# Side-chain changes in a minibinder for an FeS cluster biogenesis domain-containing protein

Target, an FeS cluster biogenesis domain-containing protein: MQIHFDEGATEKIQPHLGDDKKLLLTFEDGVGPYSQHAMIHMQVQFSLNVVKASDPATDYDTEIDSNLGPILIKGYSQEDLNAHMNVHFNKTLNTLVLSGDGGDIDTNMGFIDFTEANGVRNNPAR

Starting minibinder: GPPIRIELRVDSDGRYLLVFSRPISEEQVFEIRRERDELLRTTGLSIKEIAEVVLEKAKKKYEQ

Here is the predicted structure of the unmutated complex.
């Protein structure tokens, strides 16, 4: 299972990465410290999260490959994912789009850097 | 605390979501998602119709 981030998505995400950080793909099911608890989407929803390497990731028991490095996921969320996936940045809507073998998975995937002070403050799910 | 209020919203991408006046528990989120998934699996309802049913059920359970 692998994700390819296109040039636009890479430009958005790469500045947030580092050796002391890890990248998570969060299925928005309300489980764990990075899921939203004040909003529930009626469609499948994911969020891409940057956290400190030392931050807890107990529910993120599966690793997938990407051109930006390893990504941790909740293993059971694989039922809503595909073997080959892409993340595209839609400049018109200013959104990240997660797509796979069967088409779009999440046309407005969240992105939250929990290592930034403003990121934590600006995340209403907390 | 104050009573929970629940609203149905449509985001800029046309996707439906329930918004709560304050965070709810993981158990409550999981329960609501399970109800949505059951409707998706067993009915031919549109996402909008499912959102409306789930909203009304959640209001009955949690706005009291």
């Amino acid at each position: 299972m692998q994700i390819h981030f296109d040039e636009g998505a890479t430009e958005k995400i790469q500045p947030h990465l580092g050796d002391d950080k890890k990248l998570l793909l969060t299925f928005e099911d309300g489980v764990g410290p990075y899921s939203q608890h004040a909003m529930i989407h009626m469609q499948v929803q994911f969020s891409l999260n940057v956290v400190k390497a030392s931050d807890p990731a107990t529910d993120y028991d599966t690793e997938i490959d990407s051109n930006l490095g390893p990504i941790l996921i909740k293993g059971y969320s694989q039922e809503d994912l595909n073997a080959h996936m892409n993340v595209h940045f839609n400049k018109t809507l200013n959104t990240l789009v997660l797509s796979g073998d069967g088409g779009d998975i999440d046309t407005n995937m969240g992105f939250i850097d929990f290592t930034e002070a403003n990121g934590v403050r600006n995340n209403p799910a907390r | 605390g104050p009573p929970i209020r629940i609203e149905l919203r449509v985001d800029s991408d046309g996707r439906y979501l329930l918004v709560f006046s304050r965070p709810i528990s993981e158990e409550q989120v999981f329960e609501i998602r399970r109800e949505r998934d059951e409707l998706l699996r067993t009915t031919g309802l549109s996402i909008k119709e499912i959102a409306e049913v789930v909203l009304e059920k959640a209001k009955k359970k949690y706005e009291q």

All structures and outcomes here are computed predictions, unverified by experiment.

## 1. I47F

Ile47, in the binder's second helix, rests against the target's Gln43. Predicted affinity following I47F turns out about unchanged. The larger ring reaches the target's Met42 as well as Gln43, but the added contact brings no evident benefit here. The starting sequence remains the working design.

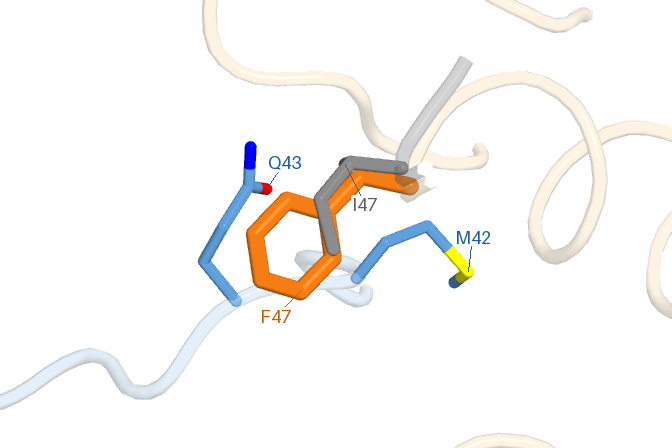
I47F beside target Met42 and Gln43, with the old side chain gray, the new one orange and target residues blue. Dashes in these pictures mark polar contacts in a single prediction; the text counts only contacts that most of the models share.

## 2. L17E

Leu17, on the binder's second strand, lies against the target's Met39 and His41. Following L17E, the binder is expected to bind less tightly. No reliable bound arrangement emerges, possibly because a carboxylate is costly to bury beside methionine. Leu17 stays.

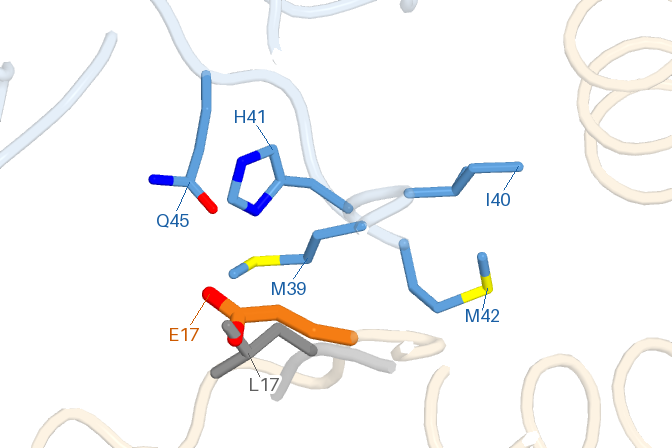
L17E with target Met39, Ile40, His41, Met42 and Gln45.

## 3. R36F

Arg36, in the binder's first helix, hydrogen-bonds to the backbone of target His41 and touches Met42. Entry for R36F: a large predicted regression from the working design. The binder's placement becomes uncertain. Phenylalanine cannot make the hydrogen bond, and its rigid ring may also be too bulky for this spot. The change is dropped.

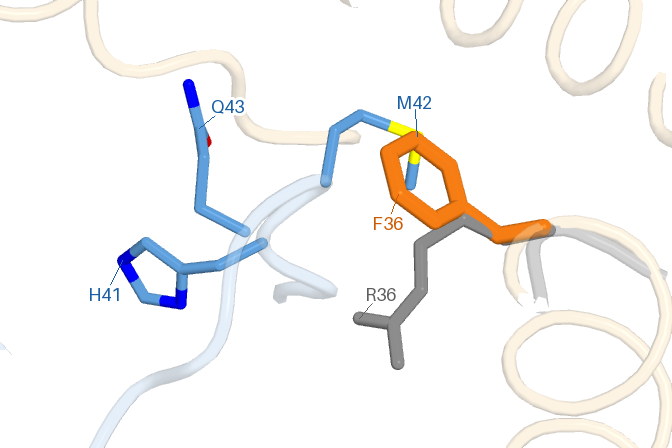
R36F overlaid on the earlier pose, near target His41, Met42 and Gln43.

## 4. A51M

Ala51, in the binder's second helix, contacts the target's Met42. If edited by A51M, the binder is predicted to bind much less strongly. It has no dependable position on the target. Alanine already reaches Met42, so a long side chain probably crowds that residue or the binder's own core. Ala51 is retained.

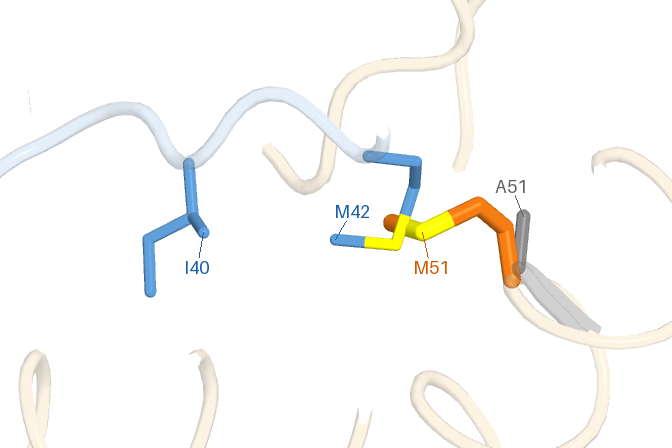
A51M overlaid on the earlier pose, near target Ile40 and Met42.

## 5. L18I and V19N

On the binder's second strand, Leu18 pairs its backbone with target Ile40 and touches Met42, while Val19 grazes Ala38 and Met39. Computed affinity following L18I and V19N turns out far lower, and the complex is poorly defined. Isoleucine's branch near the backbone could disturb packing, and asparagine favors strands less than valine does. Either could be responsible, and neither is kept.

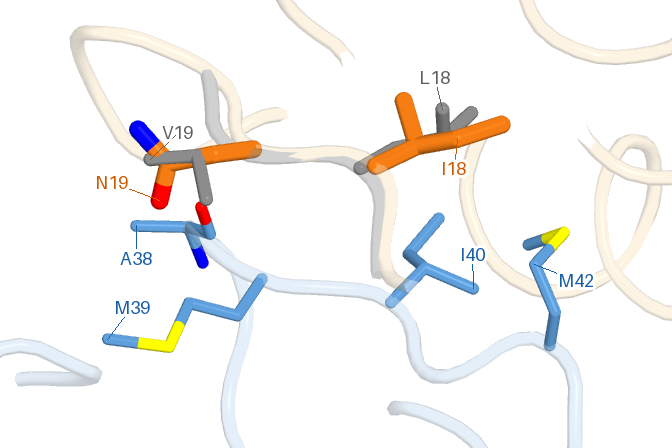
L18I and V19N overlaid on the earlier pose, with target Ala38, Met39, Ile40 and Met42.

## 6. R33G

Arg33, in the binder's first helix, lies against target Glu28, Asp29 and Ile40 and hydrogen-bonds to the Glu28 backbone. Following R33G, the binder is predicted to bind far less tightly. No convincing complex forms. Glycine removes the side chain behind these contacts and may also loosen the helix. Arg33 stays.

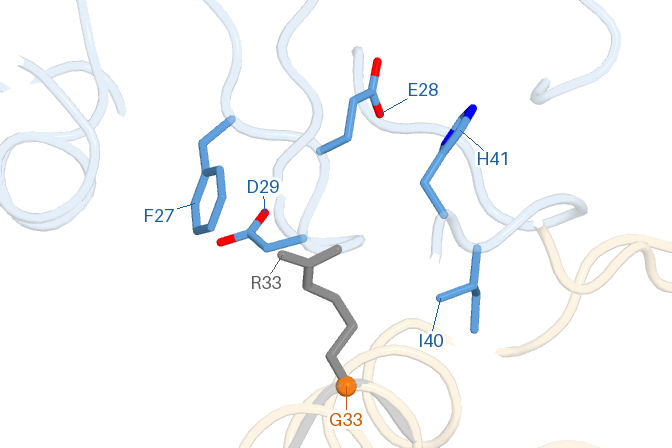
R33G overlaid on the earlier pose, with target Phe27, Glu28, Asp29, Ile40 and His41.

## 7. L17S and R36I

The binder's Leu17 touches target Met39 and His41, while its Arg36 bonds to the His41 backbone and contacts Met42. Entry for L17S with R36I: a predicted improvement on the working design.

Ser17 keeps both contacts and adds a hydrogen bond to His41, which suggests that a small, neutral hydroxyl suits this site better than glutamate's charge. Ile36 still touches Met42, and the binder's Arg33 takes over the bond to the His41 backbone, releasing target Glu28. That bond therefore need not come from position 36, so bulk may have been phenylalanine's problem there.

Elsewhere in the binder, Val19 settles against target Met39, Ile47 shifts from Gln43 to Met42, and Val54 leaves Met42. Neither change can be credited alone, and both enter the working design.

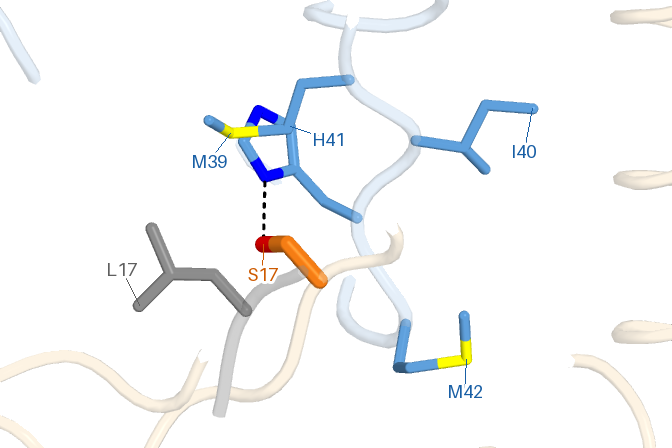
L17S with target Met39, Ile40, His41 and Met42.

## 8. I47F

In the new working design, the binder's Ile47 touches target Met42 but no longer Gln43. If edited by I47F, this binder is expected to bind more strongly. Phe47 spans both residues, although the binder's Leu18 loses its contact with Met42. An aromatic face suits methionine's sulfur and may usefully restore contact with Gln43. The same change was neutral in variant 1, so its value appears to depend on its surroundings. Phe47 is carried forward.

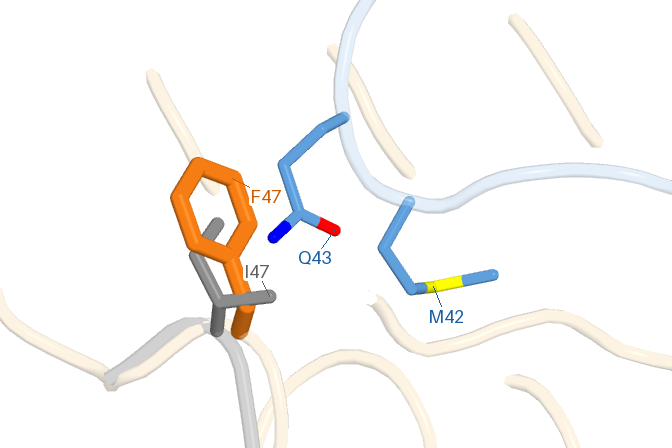
I47F beside target Met42 and Gln43.

## 9. S17G and E26P

The binder's Ser17 touches target Met39 and hydrogen-bonds to His41. Its Glu26, in the first helix, contacts target Val31 and sits near the like-charged Asp59. Predicted affinity following S17G and E26P turns out far lower, with no trustworthy binding geometry. Glycine removes the hydroxyl and makes the strand more flexible, while proline may distort the helix. Their effects cannot be separated, and both are discarded.

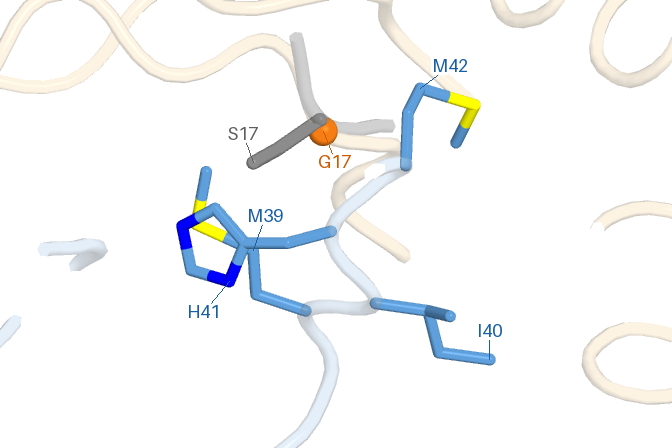
S17G with target Met39, Ile40, His41 and Met42.

## 10. V19Y and E26D

The binder's Val19 rests on target Met39, and its Glu26 touches Val31 near Asp59. Following V19Y and E26D, the binder is expected to bind much less tightly. Its position is again unresolved. Tyrosine may be too large beside Met39, while aspartate keeps the negative charge with less reach and a weaker preference for helices. The cause remains open, and the working design stands.

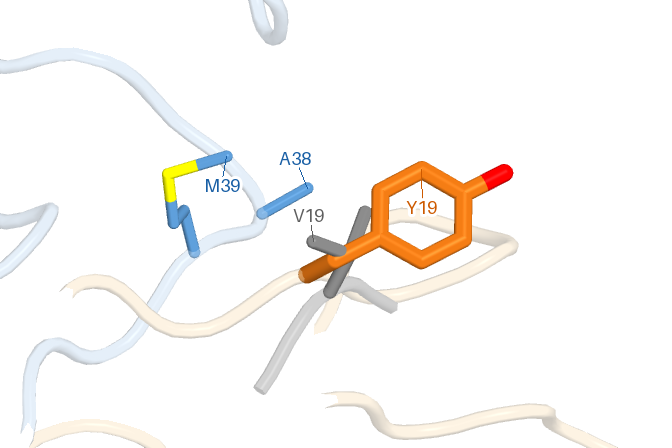
V19Y overlaid on the earlier pose, near target Ala38 and Met39.

## 11. F47M

The binder's Phe47 covers target Met42 and Gln43. Entry for F47M: a predicted regression from the working design. Met47 reaches the same two residues, but the binder's Ser17 loses its packing against target His41. A flexible chain probably supports this arrangement less well than a flat, rigid ring. Phe47 stays.

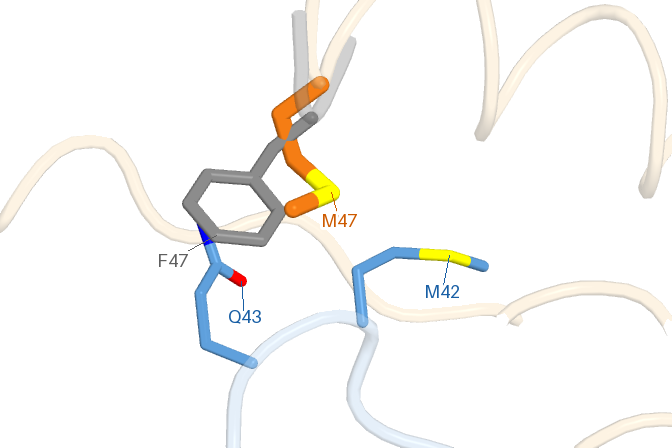
F47M beside target Met42 and Gln43.

## 12. I50L

Ile50, in the binder's second helix, only brushes target Met42. If edited by I50L, the binder is predicted to bind about as strongly. Leu50 makes fuller contact with Met42, but exchanging similar hydrophobic groups beside an already well-covered residue seems to add little. Ile50 is retained.

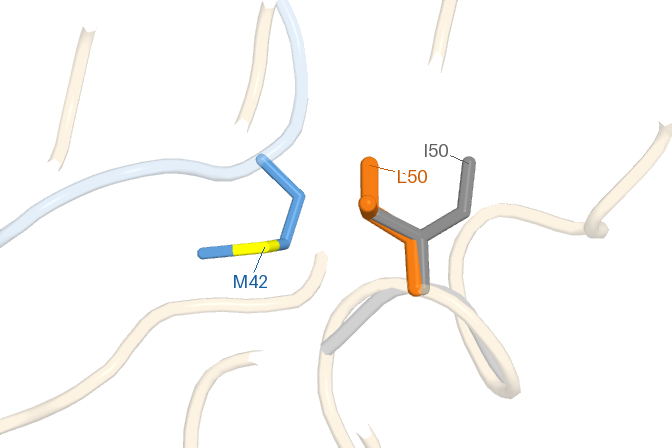
I50L beside target Met42.

## 13. L40K

Leu40, in the binder's first helix, makes only glancing contact with target Met42. Computed affinity following L40K turns out higher. Lys40 hydrogen-bonds to the Met42 backbone. Its long chain and terminal amine likely let it satisfy a carbonyl oxygen, which leucine cannot do. Lys40 joins the working design.

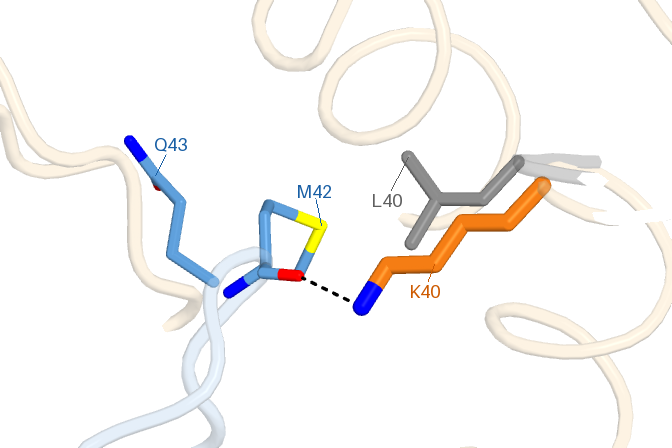
L40K near target Met42 and Gln43.

## 14. D13V

Asp13, in a binder loop, hydrogen-bonds to target Asn108. Following D13V, the binder is expected to bind less tightly. Val13 touches Asn108 without that bond, and the binder's Arg15 gains one to the Asn108 backbone. Farther off, binder Ser17 loses contact with target Met39, and binder Glu26 moves away from Val31 and Asp59. A polar partner probably suits Asn108 better and helps hold the binder in place. Asp13 stays.

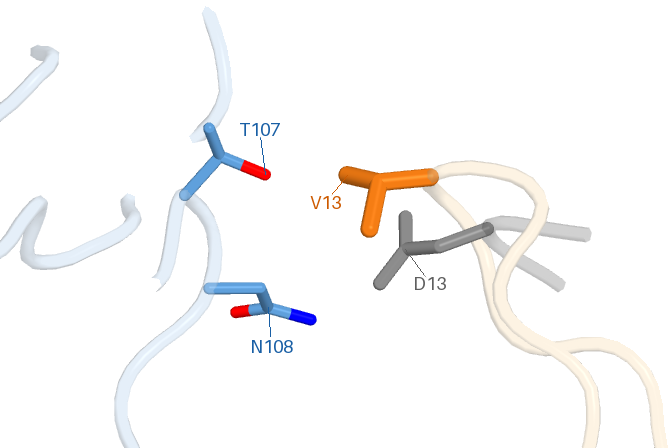
D13V near target Thr107 and Asn108.

## 15. R9L and R15F

Arg9, on the binder's first strand, skims target Met39. Arg15, on its second, lies against target Gln43 and Gln45 and forms a salt bridge with Asp106. Entry for R9L with R15F: a predicted regression from the working design. Leu9 remains peripheral, and Phe15 keeps both glutamine contacts but cannot form the salt bridge. That loss is a plausible cause, though the paired changes leave it unproven. Neither is kept.

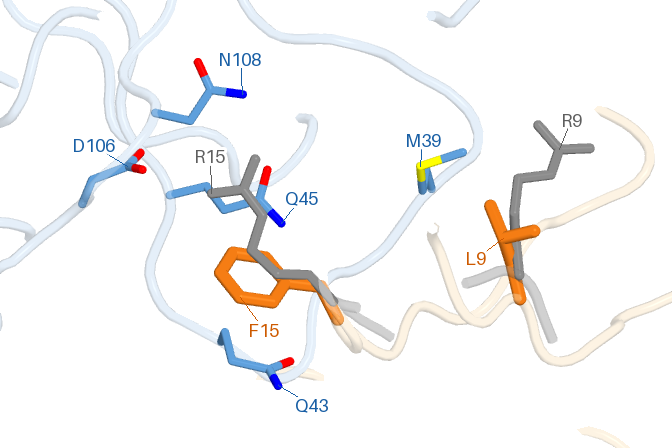
R15F and R9L with target Met39, Gln43, Gln45, Asp106 and Asn108.

## 16. R9K

The binder's Arg9 has only marginal contact with target Met39. If edited by R9K, the binder is predicted to bind about as strongly. Lys9 keeps the positive charge and the same light touch, so the interface probably has little to distinguish. Arg9 remains.

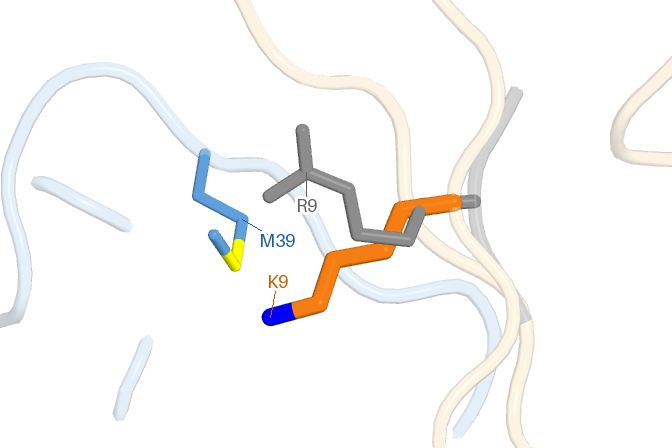
R9K near target Met39.

## The final design

The best design comes from variant 13 and carries L17S, R36I, L40K and I47F. Its modelled interface is well defined, and it is predicted to bind far better than the starting binder.

Final sequence: GPPIRIELRVDSDGRYSLVFSRPISEEQVFEIRREIDELKRTTGLSFKEIAEVVLEKAKKKYEQ

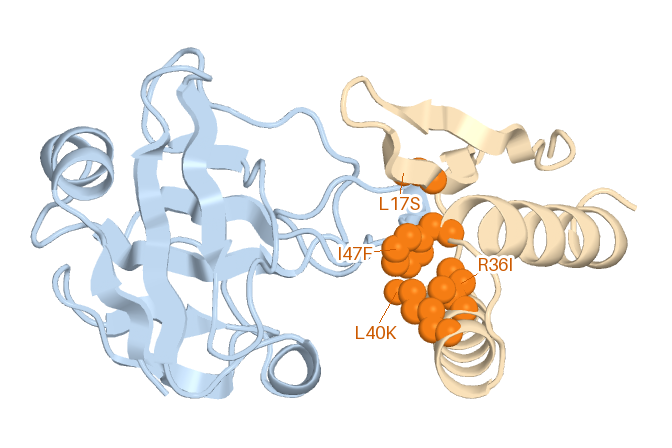
The final complex, with the target pale blue, the binder pale orange and side chains that differ from the start as orange spheres.

## What this target wants

The predictions favor a binder strand that pairs with the target's backbone, here through binder Tyr16, Leu18 and Phe20 opposite target Met42, Ile40 and Ala38. Between these, a small hydroxyl at binder position 17 suits target His41, and valine at 19 fits against Met39.

Target Met42 is the main hydrophobic anchor. Around it, the predictions favor a binder with compact isoleucine at 36, an aromatic ring at 47 and a small alanine at 51. Polar contacts complete the site: binder Arg33 and Lys40 reach the backbones of target His41 and Met42, binder Arg15 pairs with target Asp106, and binder Asp13 bonds to target Asn108. Binder positions 9 and 50 tolerate the conservative swaps tried.

The predictions argue against glutamate at binder position 17, glycine at 33, phenylalanine at 36, methionine at 47 or 51, and valine at 13. With less certainty, because the changes came in pairs, they also discourage glycine at 17, removing the charge at 15, and the substitutions tried at 18, 19 and 26.